# Mutating a minibinder against a Streptomyces DUF4333 protein

The target is the DUF4333 domain-containing protein from Streptomyces sp. TRM68367.

Target sequence: MAAVAGVITYVLAGKDLQHTTLDRLGLKVKVDGHPAVDRTILEARIEGWYNPLPWIGRKIHDVSCPAHLKAVVGTEEMCTARTDDGRVSIPVRVVRIEGDPTKVKVFWKFER

Starting binder sequence: SPEEEEALRILESFDPELRELGEIVLRGGSRKEVEDLVETVRWAAGHPDARAHVRKVLKREARKSVREAVRILRENYEIFKEDAQ

All structures and effects on binding described here are computed predictions, not laboratory measurements.

## 1. D49T+H53A

D49T+H53A is predicted to bind far worse than the starting design, which remains the running best. Both positions lie on binder helix 4. Asp49 rests against the target's Arg45 and Trp49, forming a salt bridge with the first and a hydrogen bond with the second, while His53 touches target Thr40 and Ala44.

The variant cannot be placed reliably, so its contacts are unknown. Threonine lacks the charge for a salt bridge and alanine offers little packing surface, so either mutation could be responsible.

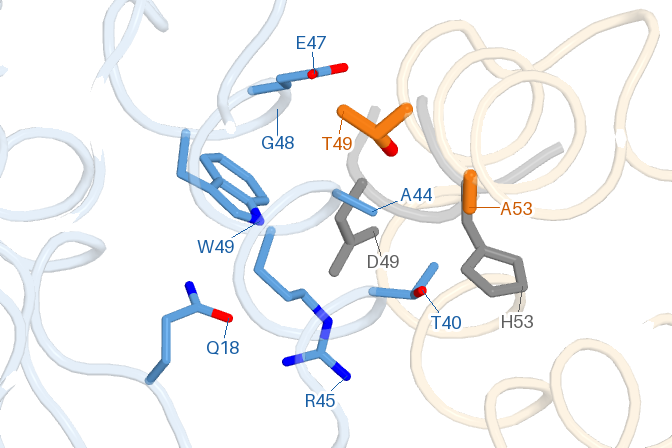
D49T+H53A near target Thr40, Ala44, Arg45 and Trp49, with old side chains in gray, new ones in orange and target residues in blue. Here and below, any dashes link polar atoms that lie close in one sampled model; the text follows the consensus of the predictions, so the two can differ.

## 2. K56Y+N76Q

K56Y+N76Q brings a large predicted loss and is discarded. Binder Lys56, on helix 4, forms salt bridges with target Glu43 and Glu47 and a hydrogen bond to the backbone of target Val63. Binder Asn76, on helix 5, leans on target Ile41.

How the variant sits is uncertain. Replacing a flexible cation with a neutral ring beside acidic residues is a plausible cause, although the longer glutamine may contribute.

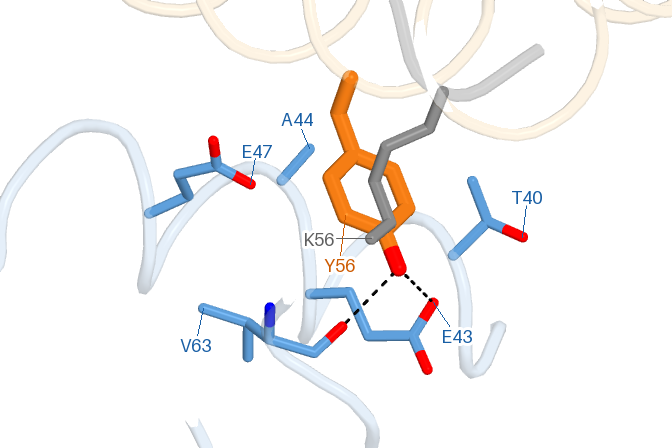
K56Y with target Glu43, Glu47 and Val63.

## 3. K56Q+R60E

With K56Q+R60E, the modelled interface deteriorates sharply, and the starting design stays. Binder Arg60, a helical turn beyond Lys56, also pairs with target Glu43, but lies close to the positive charge of target Arg39.

Glutamate could in principle relieve that repulsion, yet no dependable binding arrangement emerges. The likely problem is that these mutations take away the positive partners of target Glu43 and put a negative charge near it.

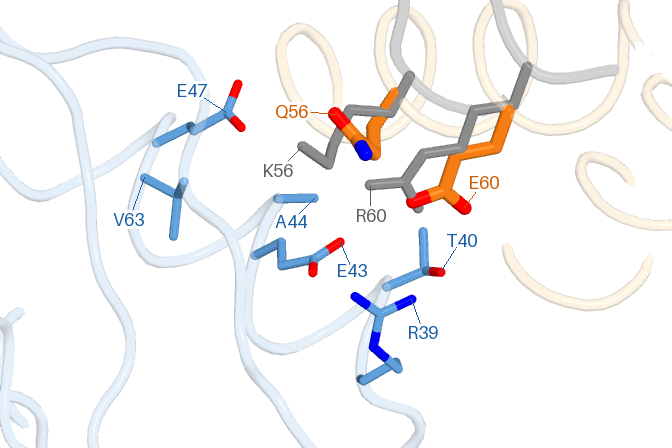
K56Q+R60E laid onto the earlier design's pose, with target Arg39, Glu43 and Glu47.

## 4. D49V+E82W

D49V+E82W is predicted to impair binding severely and is not kept. Valine can reproduce neither binder Asp49's salt bridge to target Arg45 nor its hydrogen bond to target Trp49. On binder helix 5, bulky tryptophan replaces a glutamate that touches target Thr21 and pairs with target Lys103.

The new contacts cannot be trusted. Another loss involving binder Asp49 suggests that its carboxylate matters, though neither variant changes it alone.

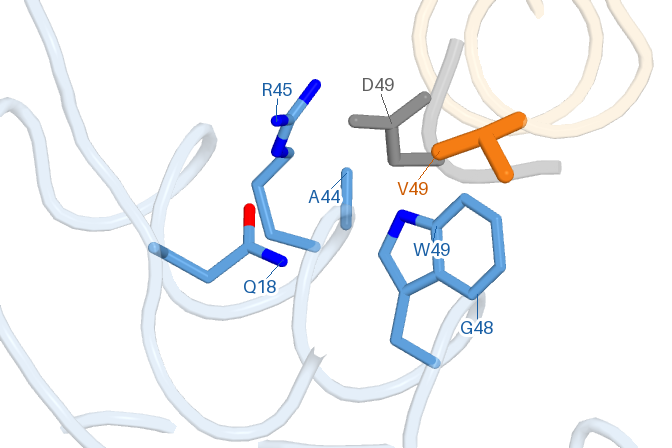
D49V beside target Arg45, Gly48 and Trp49.

## 5. F80L+D83S

F80L+D83S gives a large predicted loss, leaving the running best unchanged. On binder helix 5, Phe80 lies against target Arg45. Nearby, binder Asp83 forms a salt bridge with that arginine, nestles against target His19 and Thr20, and hydrogen-bonds to both the backbone and side chain of target Thr21.

The variant has no well-defined position on the target. Short, neutral serine probably cannot sustain this polar network, and leucine lacks the flat aromatic face that suits an arginine neighbour.

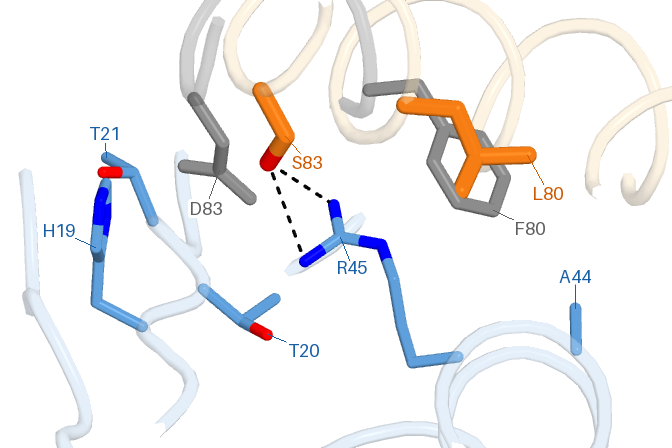
F80L+D83S with target His19, Thr20, Thr21 and Arg45.

## 6. E82A

E82A is predicted to bind better and becomes the running best. Binder Glu82 touches target Thr21 and forms a salt bridge with target Lys103, whereas alanine makes no lasting contact. Binder Asp83 also loses its packing against target Arg45.

Lost contacts do not explain a gain. Alanine may stabilize helix 5, and an exposed salt bridge often contributes little because water already solvates both charges well.

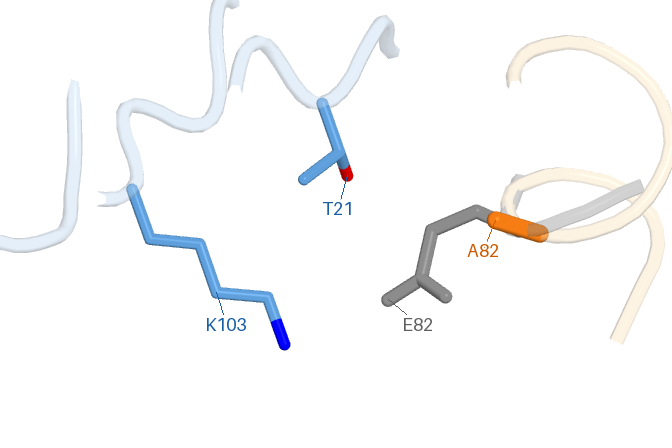
E82A near target Thr21 and Lys103.

## 7. H53N

H53N is predicted to diminish binding greatly, so the E82A design stays. Binder His53 touches target Thr40 and Ala44, but the smaller asparagine reaches only Ala44. A turn away, binder Asp49 loses its hydrogen bond to target Trp49. In this sequence background, the histidine may help seat helix 4 so that this bond can form.

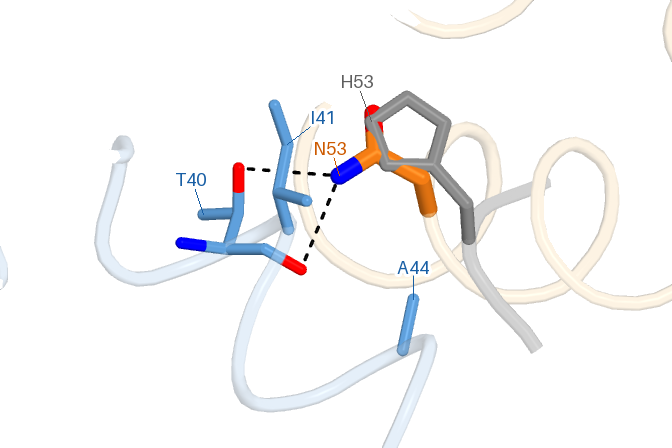
H53N with target Thr40, Ile41 and Ala44.

## 8. R55Q+R60E

R55Q+R60E is predicted to bind much worse and is set aside. In the running best, binder Arg55 pairs with target Glu47, and binder Arg60 with target Glu43.

The variant's placement is too uncertain to show new contacts. As in variant 3, helix 4 loses positive charges and gains a negative one opposite an acidic patch, which points to a charge mismatch.

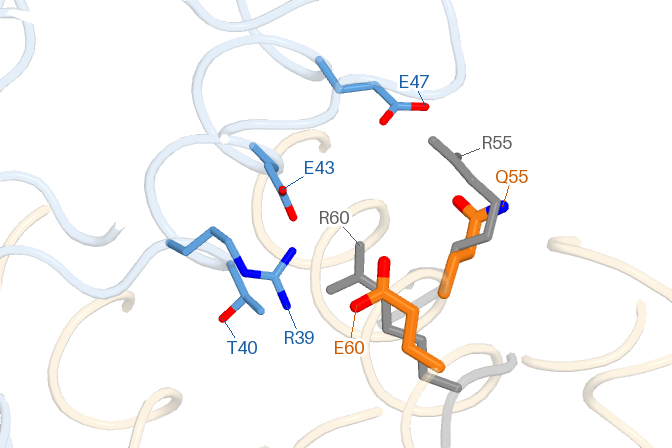
R55Q+R60E near target Arg39, Glu43 and Glu47.

## 9. N76M

N76M produces a steep predicted loss and is dropped. Binder Asn76 sits against target Ile41, which might seem a good partner for hydrophobic methionine, but no convincing complex results. Hydrophobicity alone appears insufficient here; side-chain shape or polarity may matter too.

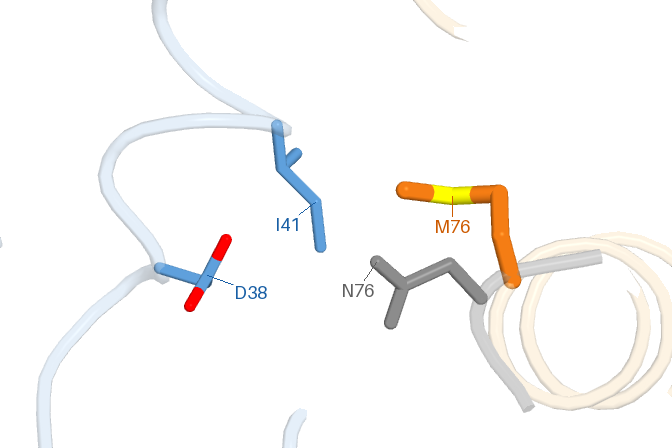
N76M laid onto the earlier design's pose, with target Asp38 and Ile41.

## 10. W43F+N76H

With W43F+N76H, the modelled interface improves greatly, and both mutations join E82A in the running best. Binder His76 keeps asparagine's contact with target Ile41 and extends to target Asp38. Binder Asp83 also regains its packing against target Arg45.

Histidine's compact, polar ring may suit a spot where a hydrophobic residue borders an acidic one. Binder position 43, on helix 3, has no persistent target contact before or after, but it could act through the fold, so the credit belongs to the pair.

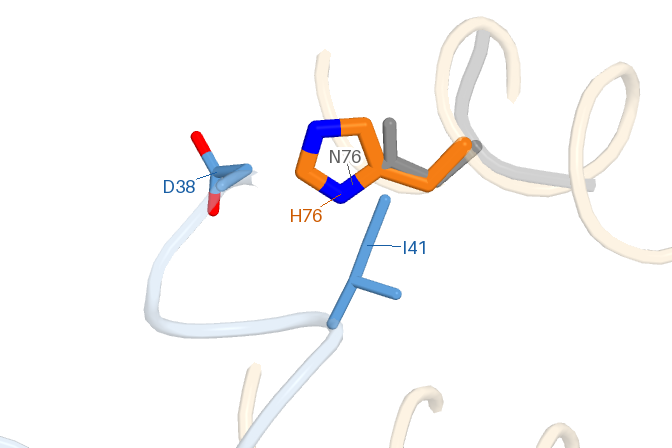
N76H beside target Asp38 and Ile41.

## 11. L37F+T40I

L37F+T40I leaves predicted binding about the same and is not carried forward. Both positions are on binder helix 3, and neither the old nor the new side chains engage the target consistently. That fits the neutral result.

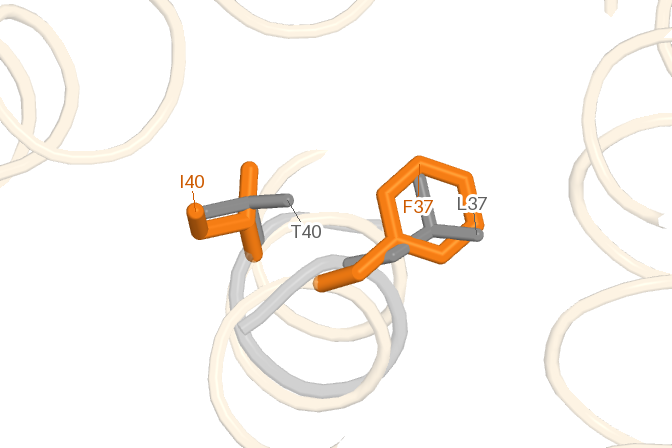
L37F+T40I on the binder, with no target residue close enough to draw.

## 12. H53N

H53N, now made on the design carrying W43F+N76H, has little predicted effect, and the running best stands. Asparagine only grazes target Thr40 and Ala44, where histidine sits more closely. Meanwhile, binder His76 trades target Asp38 for target Thr40.

The mutation that was so costly in variant 7 is tolerated here, perhaps because His76 covers some of the vacated surface. A mutation's effect can depend on the rest of the sequence.

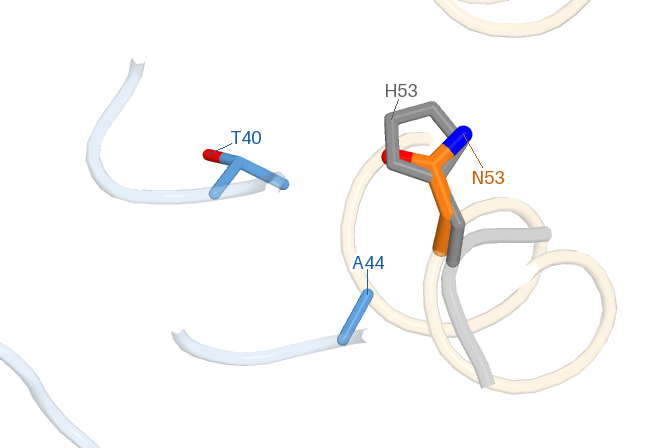
H53N near target Thr40 and Ala44.

## 13. G46D+H53N

G46D+H53N is predicted to bind about as well as the running best and is not adopted. Binder Asn53 again brushes target Thr40 and Ala44, and binder His76 makes the same switch. Position 46, on binder helix 3, holds no regular target contact as glycine or aspartate. Comparison with variant 12 suggests that G46D adds little.

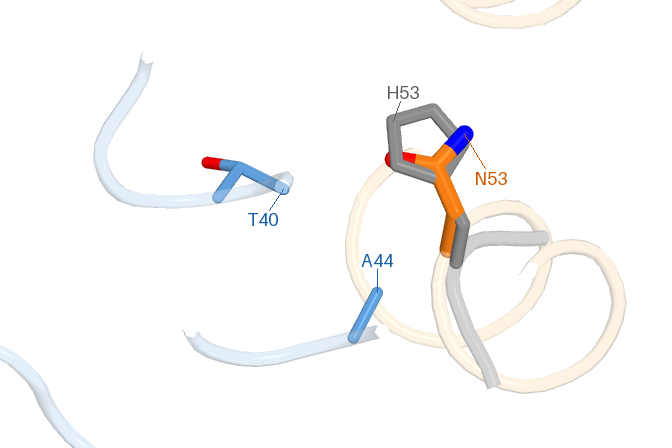
H53N in this variant, with target Thr40 and Ala44.

## 14. E75L+D83H

For E75L+D83H, the predicted loss is large, and neither mutation is kept. Binder Glu75, on helix 5, touches target Leu25, a reasonable neighbour for leucine. At binder position 83, however, a larger, mostly neutral ring replaces the carboxylate that links target Thr21 and Arg45.

The variant's binding geometry is unresolved. Together with variant 5, it suggests a need for Asp83, although a second mutation clouds each case.

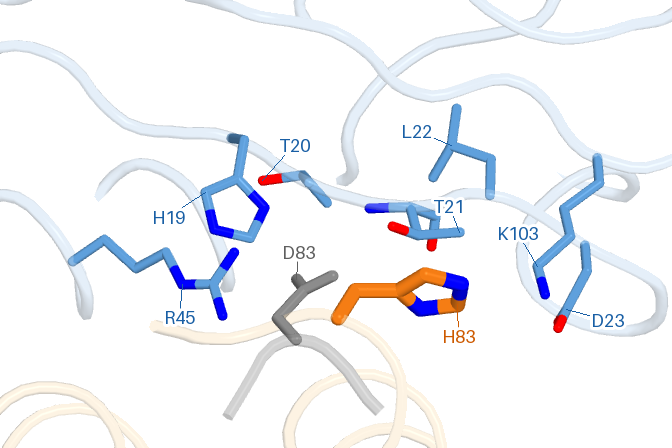
D83H laid onto the earlier design's pose, with target His19, Thr20, Thr21 and Arg45.

## 15. T40I+H53N

T40I+H53N is predicted to boost binding and becomes the running best. Binder Asn53 keeps the contact with target Ala44 but gives up target Thr40. Binder His76 shifts from target Asp38 to that threonine, and binder Phe80 gains contact with target Ile41.

Binder Ile40, like the threonine it replaces, has no stable target contact, yet it is the only difference from variant 12. It may adjust how the binder's helices fit together. Since T40I brought no gain alongside L37F, its benefit seems to depend on context.

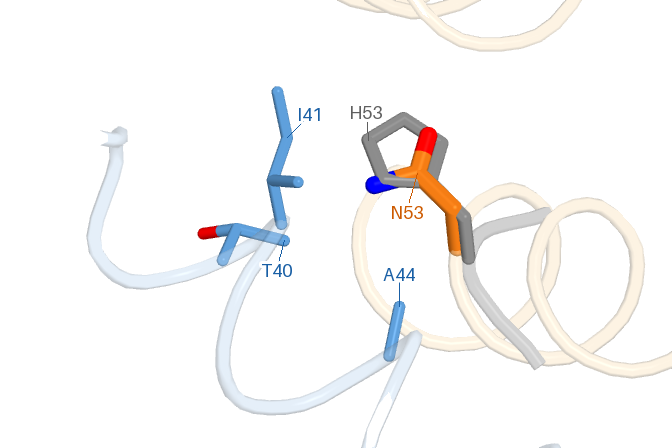
H53N beside target Thr40, Ile41 and Ala44.

## 16. V57H+H76Y

With V57H+H76Y, the modelled interface deteriorates severely, and the running best is retained. On binder helix 4, His57 presses against target Thr40, which valine only skims. Binder Tyr76 keeps contact with target Ile41 and forms hydrogen bonds to target Asp38 and Thr40.

Elsewhere, binder Asn53 loses target Ala44, and binder Lys56 loses both its packing and its salt bridge with target Glu47 while gaining contact with target Thr40. The larger side chains may displace helix 4, costing more than the new bonds return.

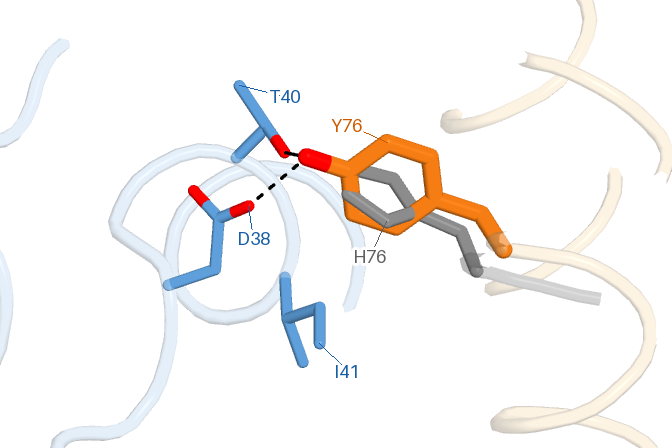
H76Y with target Asp38, Thr40 and Ile41.

## 17. N53A+H76Q

N53A+H76Q is predicted to impair binding and is discarded. Binder Ala53 scarcely reaches target Ala44, on which asparagine rests. Binder Gln76 holds on to target Ile41 but lacks histidine's contact with target Thr40. Thinner coverage of the target helix probably explains the loss, though each mutation's share is unknown.

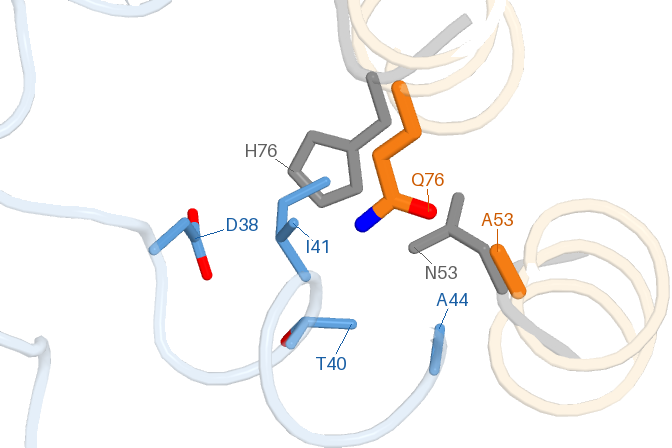
N53A+H76Q near target Asp38, Thr40, Ile41 and Ala44.

## 18. R60Y

R60Y is predicted to bind worse, so arginine stays. Binder Arg60 forms a hydrogen bond with target Thr40 and a salt bridge with target Glu43, whereas tyrosine finds no steady partner. This single mutation suggests that those interactions outweigh any repulsion from target Arg39.

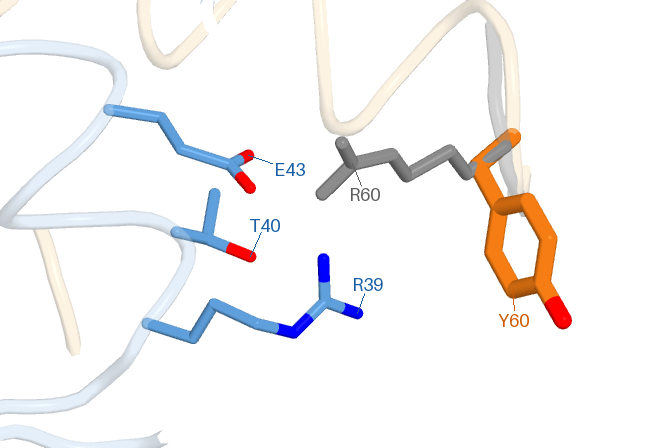
R60Y with target Arg39, Thr40 and Glu43.

## The resulting design

The overall best is variant 15, which carries T40I+W43F+H53N+N76H+E82A. It is predicted to bind far better than the starting design, and its interface is modelled with confidence.

Final binder sequence: SPEEEEALRILESFDPELRELGEIVLRGGSRKEVEDLVEIVRFAAGHPDARANVRKVLKREARKSVREAVRILREHYEIFKADAQ

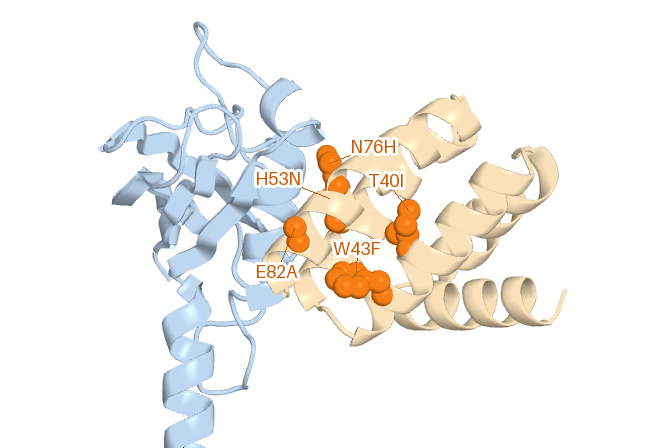
The whole final complex, with the target in pale blue, the binder in pale orange and side chains that differ from the start as orange spheres.

## What this target wants from a binder

The predictions favor long, positive side chains at binder positions 55, 56 and 60, facing target Glu43 and Glu47. They also favor aspartates at binder positions 49 and 83, which share target Arg45 and hydrogen-bond to target Trp49 and Thr21, respectively. Every variant that removes any of these charges shows a predicted loss, although only Arg60 is changed alone.

Around these charges, close packing appears to matter. Binder Pro48 meets target Gly48 and Trp49, small binder Ala52 fits against target Ala44 and Glu47, and binder Glu75 touches target Leu25. The binder's hydrophobic Ile79 and Phe80 cover target Ile41. Histidine is favored at binder position 76, in company with Phe43. Binder position 53 takes histidine, or asparagine once Phe43 and His76 are present, preferably with Ile40. Alanine is favored over glutamate at binder position 82, despite the lost salt bridge.

The predictions argue against making helix 4 more acidic opposite the target's glutamates, against methionine at binder position 76, and against adding bulk at binder positions 57 and 76 together, where new contacts come at the expense of existing ones.